The target is the bacterial small ribosomal subunit protein uS17.

Target sequence: MAQKPITISSITKEGTVVSTKMDKTIIVQIDRKLQHPIYRKTMKHSKRFKAHDEKNRCKLGDFVEISQCRPISKEKSWIVTQVIAAKKTI

Starting binder sequence: DDPWFVVLKNKRRKKMYLIVATESKKLAERAARILNEEYEGEVRFFAVRAKDEEEVEKIAESHGYTFKALGYGSLGIMYQIAEEVLNQ

The two are predicted to dock like this:
Amino acid sequence: MAQKPITISSITKEGTVVSTKMDKTIIVQIDRKLQHPIYRKTMKHSKRFKAHDEKNRCKLGDFVEISQCRPISKEKSWIVTQVIAAKKTI
Amino acid sequence: DDPWFVVLKNKRRKKMYLIVATESKKLAERAARILNEEYEGEVRFFAVRAKDEEEVEKIAESHGYTFKALGYGSLGIMYQIAEEVLNQ
Repeated sequence: MAQKPITISSITKEGTVVSTKMDKTIIVQIDRKLQHPIYRKTMKHSKRFKAHDEKNRCKLGDFVEISQCRPISKEKSWIVTQVIAAKKTI
Repeated sequence: DDPWFVVLKNKRRKKMYLIVATESKKLAERAARILNEEYEGEVRFFAVRAKDEEEVEKIAESHGYTFKALGYGSLGIMYQIAEEVLNQ
């Protein structure tokens, strides 16, 4: 019997909030990890994830941690677990 | 000849995140300063000289920090801030 992959509840990603336009929903931009930081160039490839922010605490530019959860909606299966660094604005 | 790394340190949680690498000390130090002005919380940004990412990880672990290299999305925004420093 195949078991579920080990880590759905332990998968976390870190990224920057790029949209807070939707109620209780943010868009977080995340890229792959770099292998060669000395020779690296700015990477062009990024991914955006919709994440749930129940209290609307995230602001544009915040650096946040998101965790995979059971789908809240068809495209929203991530939840904000913490704000790692809050952008100073306003 | 060793590169410079900008790292985010969370002292309370004992976590360190690698943000960006550069060969420029000036860029790394200016980026750290600007990021410290732009971000708040229990985090601070530092420029660290090291041979490579593995050495940064060793340095972090020797001080009791859990180390994580961040994805490009996070680095993309931090790079934009660093580049703006150079254009001033």

All structures and binding changes here come from a computer model's assessment of each variant's interface, and none is measured.

In the starting binder, Y39E reduces predicted binding. Y39, in a loop, lies against target A85, A86 and K87 and hydrogen-bonds to the backbone of target G61. With glutamate there, the model cannot place the binder reliably. The ring's broad surface probably matters more than any attraction an acid could offer the nearby lysine. The starting design remains the reference, the best so far, on which each step is made.

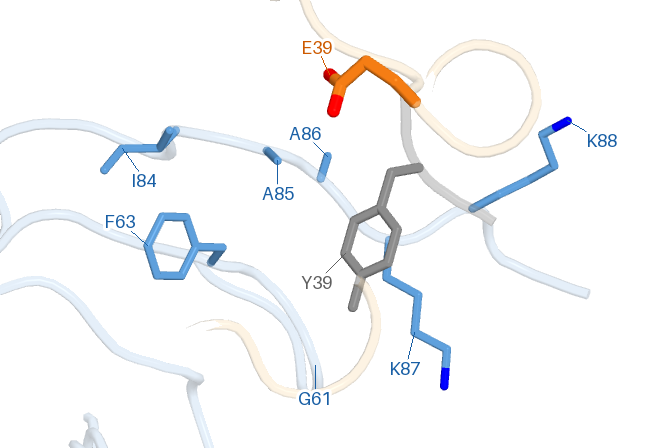
Y39E beside target G61, A85, A86 and K87, with the old side chain gray, the new one orange and target residues blue. Dashes in these pictures mark polar contacts in a single prediction; the text follows the consensus of the predictions, so the two can differ.

Against the reference, W4Y likely wins on binding by a wide margin. Neither aromatic residue at this first-strand position touches the target consistently, so the effect appears indirect. The binder shifts: N10 gains a hydrogen bond to the backbone of target I84, K15 a salt bridge to target E65, and Y17 packing against target F63. Binder L8, K68 and L70 give up contacts with target I84, T12 and E14, respectively. W4Y is carried forward.

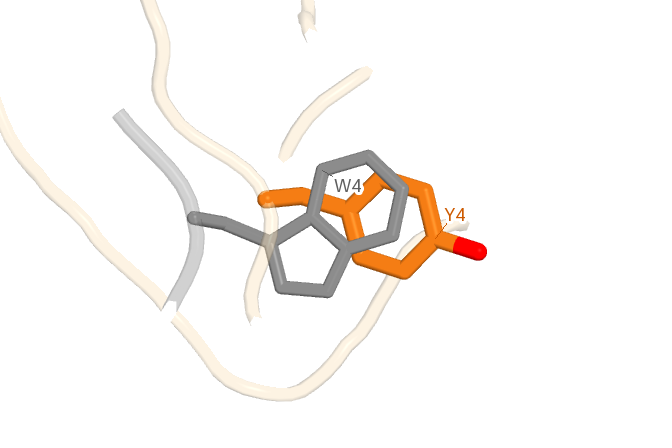
W4Y, with no target residue near enough to show.

Following Y17E/K51P/A69D, predicted affinity falls sharply, and no dependable complex emerges. In the reference, Y17 on the second strand covers target E14, F63 and I84, while loop residue A69 only grazes target L34 and K51 has no lasting contact. Putting an acid beside a glutamate and a hydrophobic patch is a plausible cause, but the mutations are not tested apart.

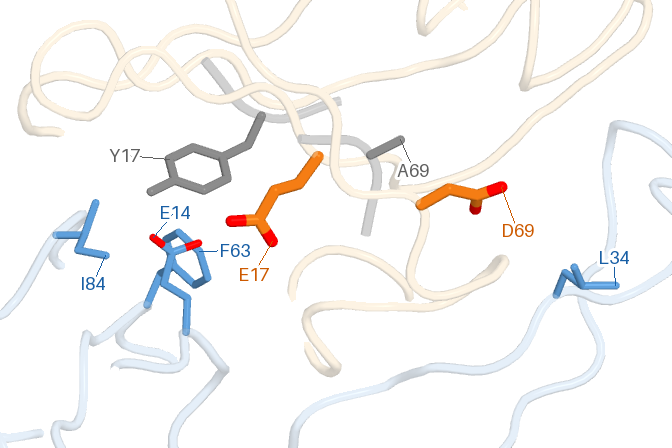
Y17E and A69D with target E14, L34, F63 and I84.

If the binder acquires L75W, the complex is expected to be less stable. Loop residue L75 rests on target F63 and hydrogen-bonds through its backbone to target T16. Tryptophan keeps neither interaction, and binder I77 also comes away from target G61. The indole is probably too bulky for the space leucine fills.

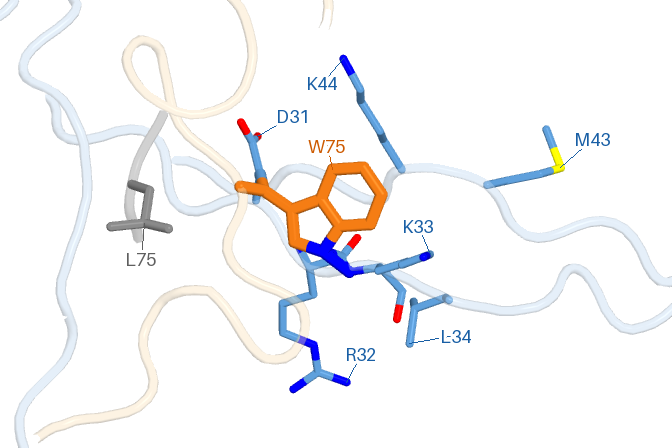
L75W near target D31, R32, K33 and L34, with the old binder laid onto the new pose.

The S74D variant is predicted to be a much weaker binder than the reference. S74, in the same loop, hydrogen-bonds to target T16 and the backbone of target D31. Aspartate preserves these bonds but presses against target I30 and D31, bringing two negative charges together. Binder N10, Y72 and I77 also lose contacts. Crowding, made worse by repulsion, is a reasonable explanation.

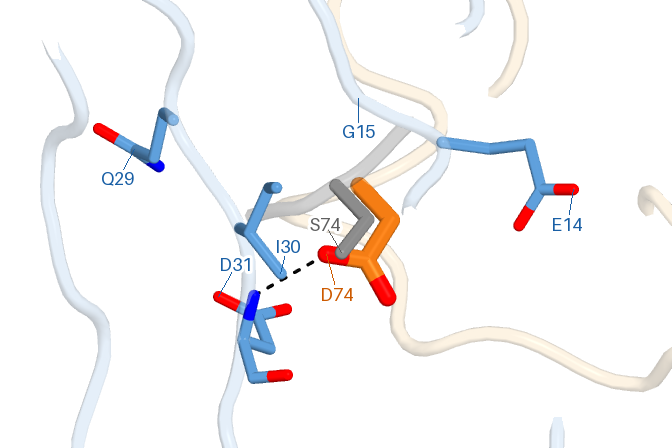
S74D among target E14, G15, Q29, I30 and D31.

In this binder, F5L greatly reduces predicted binding and leaves the pose uncertain. F5 has no persistent target contact in the reference, so the contacts do not explain the loss. Its ring may support the fold around the first strand.

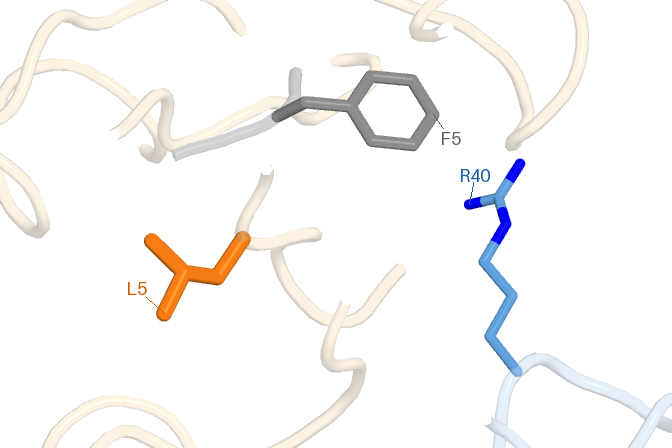
F5L near target R40, with the variant laid onto the earlier design's pose.

Against the reference, E40Q likely ties on binding. Loop residue E40 pairs backbone to backbone with target A86 and lies along target A86 and K88. Glutamine does the same, although binder N10 loses its bond to target I84. The negative charge seems dispensable, but a tie leaves the reference unchanged.

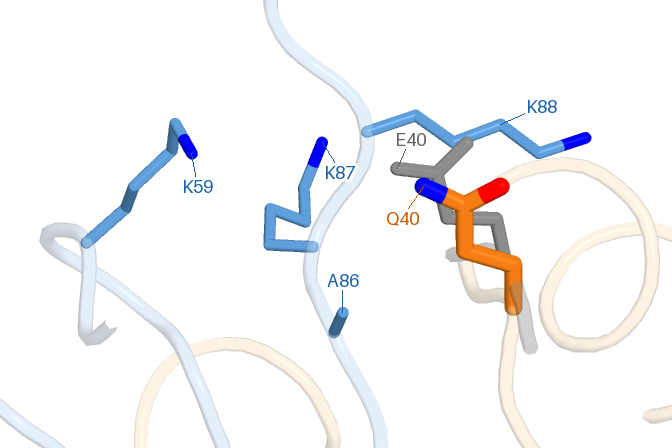
E40Q with target K59, A86, K87 and K88.

After E40K, predicted affinity is maintained. Lysine retains the backbone pairing and packing despite reversing the charge near the target's lysines. The pose moves, with binder N10 and R13 changing partners and Y39 losing its bond to target G61. Position 40 appears to contribute through its backbone and a long side chain, whatever the charge. E40 stays.

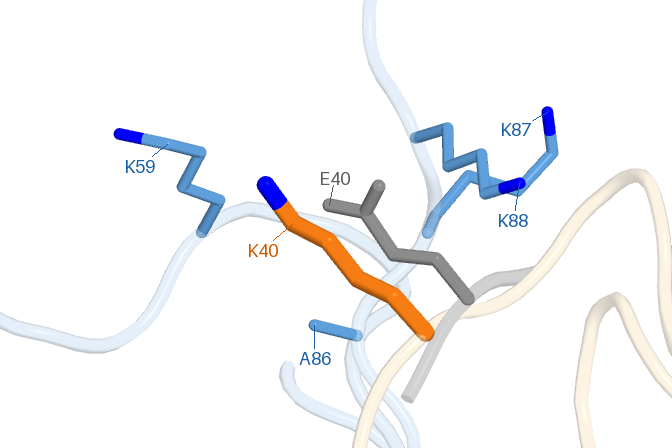
E40K with target K59, A86, K87 and K88.

With V6I/L75M/M78A, the complex is expected to be far less stable, and the model finds no convincing arrangement. V6 in the first strand has no regular target contact, but L75 and third-helix residue M78 both sit on target F63. Reshaping one and shortening the other could uncover that ring, though no single mutation can be blamed.

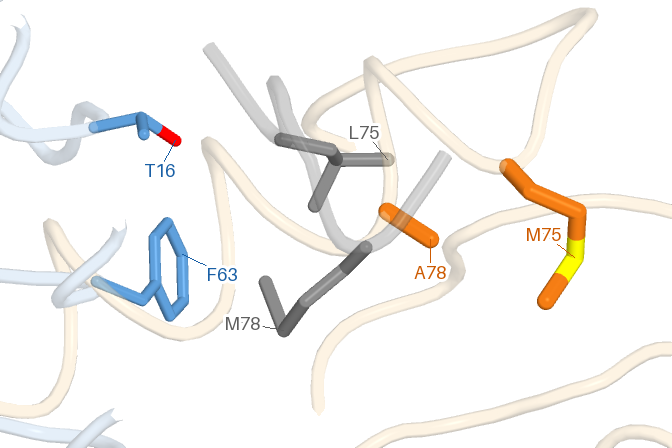
L75M and M78A near target T16 and F63, with the variant laid onto the earlier design's pose.

The R13L variant is a stronger binder than the reference in the prediction. R13, in a loop, hydrogen-bonds to target Q82 and lies against it. Leucine keeps that packing and extends it to target I84, while neighboring binder R12 takes over the hydrogen bond. A nonpolar side chain plausibly suits the edge of the hydrophobic patch at target I84. R13L joins W4Y in the reference.

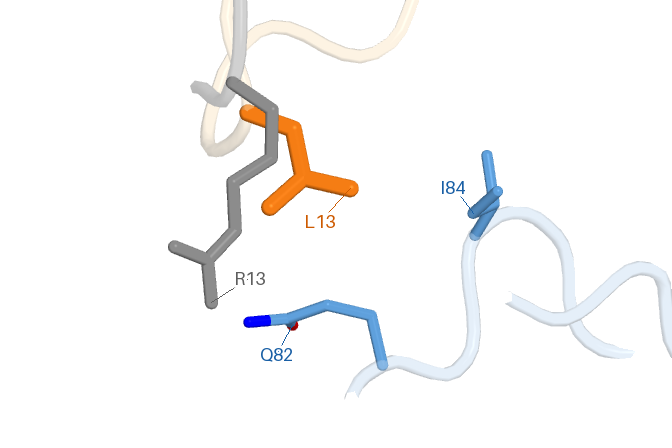
R13L with target Q82 and I84.

In this binder, L18P does not appreciably alter predicted binding. Neither residue at this second-strand position engages the target steadily. New hydrogen bonds run from binder Y17, G73 and S74 to target E14, Q29 and D31, respectively, without a net benefit. Proline often disrupts strands, so this tolerance deserves caution. L18 stays.

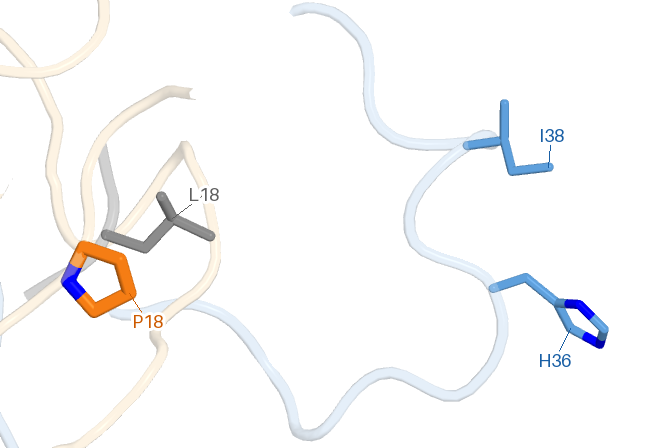
L18P near target H36 and I38.

Against the reference, V43L likely comes out even on binding. Valine on the third strand touches target A85, and leucine loses that contact. Meanwhile binder N10 settles against target I84, and the backbone of binder G73 bonds to target Q29. The valine contact may be minor, or these gains may offset its loss. V43 stays.

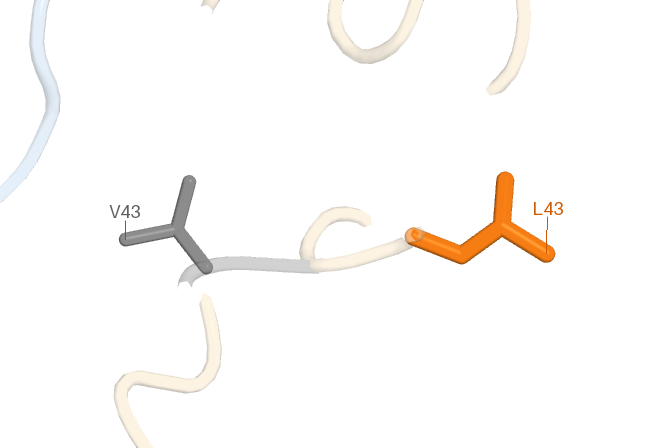
V43L, with the old binder laid onto the new pose and no target residue near enough to show.

Following E38N/Y72P/G73A, predicted affinity increases. In the first helix, N38 replaces the salt bridge to target K87 with a hydrogen bond and packing, and keeps the backbone pairing with target K88. P72 only brushes target D31, giving up the tyrosine's backbone bond to it and packing on target Q35 and R40. A73 adds packing against target Q29, D31 and S46.

Binder S74 also gains hydrogen bonds to target D31 and binder Y17 to target E14, while binder K15 loses a salt bridge to target E14. Proline and alanine may stiffen the loop in a useful shape, but the individual contributions are unresolved. All three mutations enter the reference.

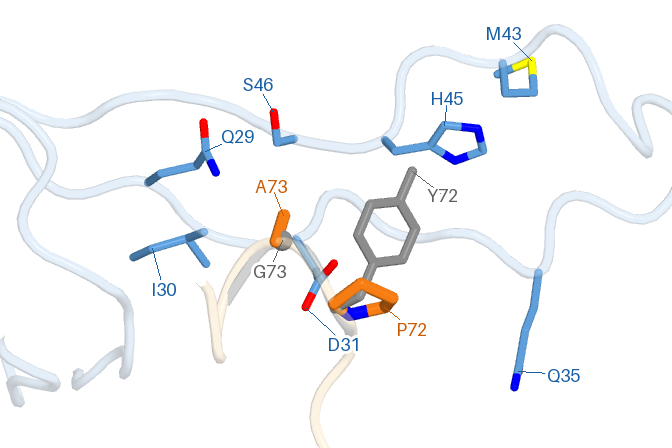
G73A and Y72P near target Q29, D31, Q35 and S46.

If the binder acquires I34R/N38E/A73G, the complex should be about as stable as before in the model. Position 34 in the first helix has no steady target contact either way. E38 restores the salt bridge to target K87. G73 loses the methyl packing but bonds through its backbone to target Q29 and D31, and binder S74 loses its side-chain bond to target D31. Undoing two of the previous mutations at no evident cost points toward Y72P as the useful one, although I34R confounds the comparison. The reference is unchanged.

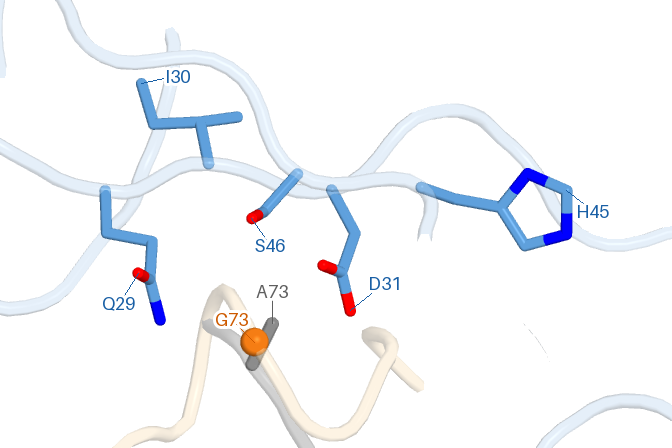
A73G with target Q29, I30, D31, H45 and S46.

The K14R variant is no different from the reference in predicted binding. The swap preserves a positive charge at a second-strand position where neither residue holds on to the target. Binder K14 stays.

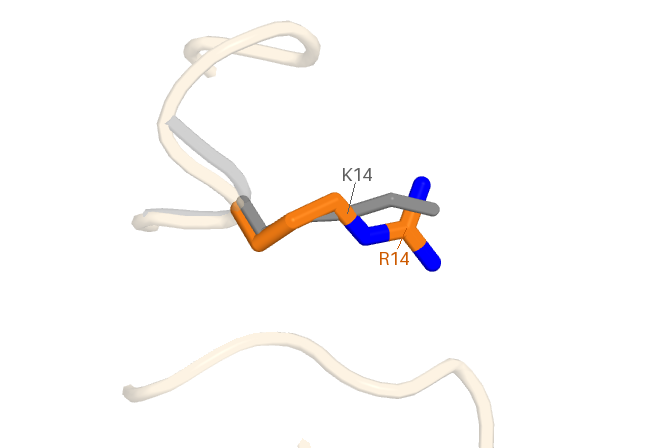
K14R, with no target residue near enough to show.

In this binder, L8K/E40D/P72H reduces predicted binding severely, and no reliable pose remains. In the reference, first-strand L8 packs against target F63 and A85, so lysine would bring charge into a nonpolar contact. Aspartate shortens E40, which now forms a salt bridge with target K59 alongside its earlier contacts. Histidine removes the proline's constraint on the loop near target D31. Any of these could contribute.

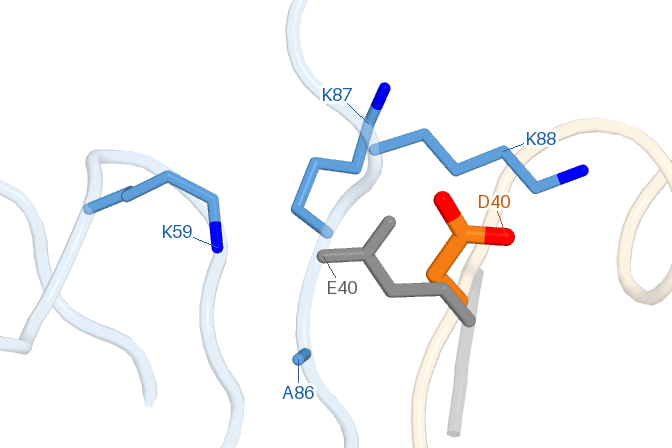
E40D near target K59, A86, K87 and K88, with the variant laid onto the earlier design's pose.

Against the reference, K58R likely ties on binding. Neither side chain at this second-helix position makes a sustained target contact, and the charge is conserved. K58 stays.

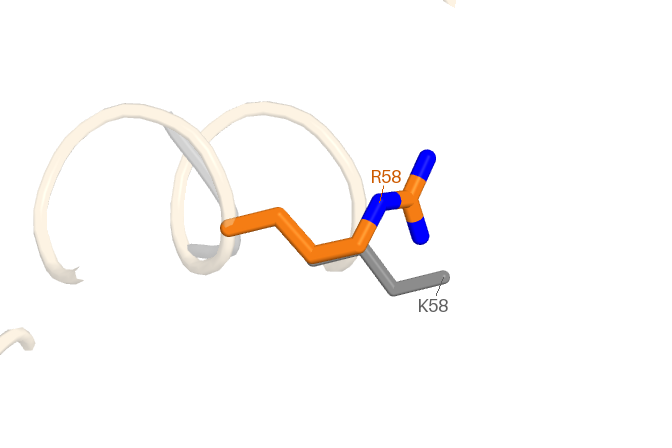
K58R, with no target residue near enough to show.

Following S74Y, predicted affinity decreases steeply. S74 now centers a hydrogen-bond network with target E14, T16 and D31. Tyrosine adds packing against target E14, I30 and D31 and keeps the bonds to target T16, but loses the one to target E14 and part of the network at target D31. Binder G71, A73 and G76 lose backbone bonds too. Since both aspartate and tyrosine fare poorly here, the site probably has room only for a small residue. S74 stays.

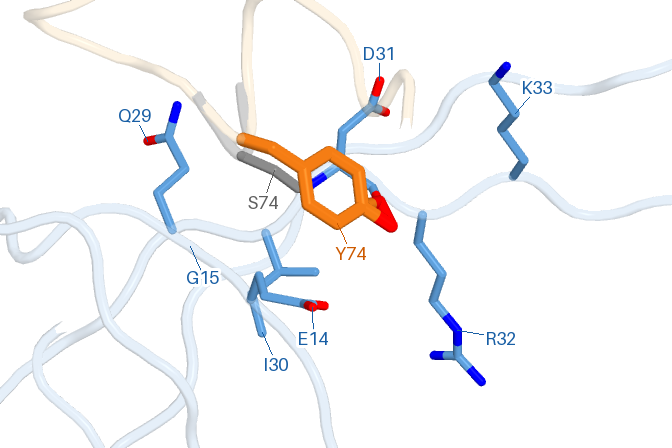
S74Y among target E14, G15, I30, D31 and R32.

The best design overall carries W4Y/R13L/E38N/Y72P/G73A. It has a confidently modelled interface and is predicted to bind far better than the start.

Final binder sequence: DDPYFVVLKNKRLKKMYLIVATESKKLAERAARILNENYEGEVRFFAVRAKDEEEVEKIAESHGYTFKALGPASLGIMYQIAEEVLNQ

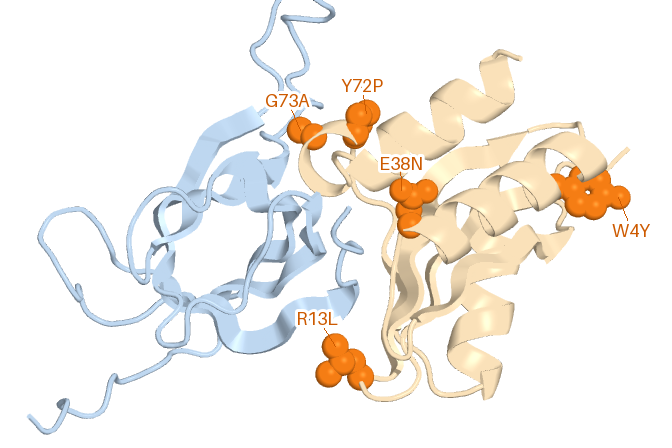
The final complex, with the target pale blue, the binder pale orange and side chains that differ from the start as orange spheres.

The predictions favor nonpolar cover over target F63, I84 and A85, supplied by binder L8, L13, Y17, L75 and M78. Leucine at 13 and leucine over tryptophan at 75 have direct support, while the evidence for 8, 17 and 78 comes from combined mutations. Binder K15 and K68 add salt bridges to target E65 and E14.

Along target A85 to K88, the model favors backbone pairing from binder positions 38 and 40, with tyrosine between them. Position 40 accepts long side chains of either charge or none. At target T16 and D31, it favors a close-fitting loop with serine at 74, possibly helped by proline at 72. Binder Y4 and F5 are also preferred, despite lacking steady target contacts.

The changes to avoid, on these predictions, are an acid at 39, added bulk or negative charge at 74, a large ring at 75, and probably any charge on the hydrophobic patch. Conservative swaps away from the interface, as at binder 14 and 58, offer little.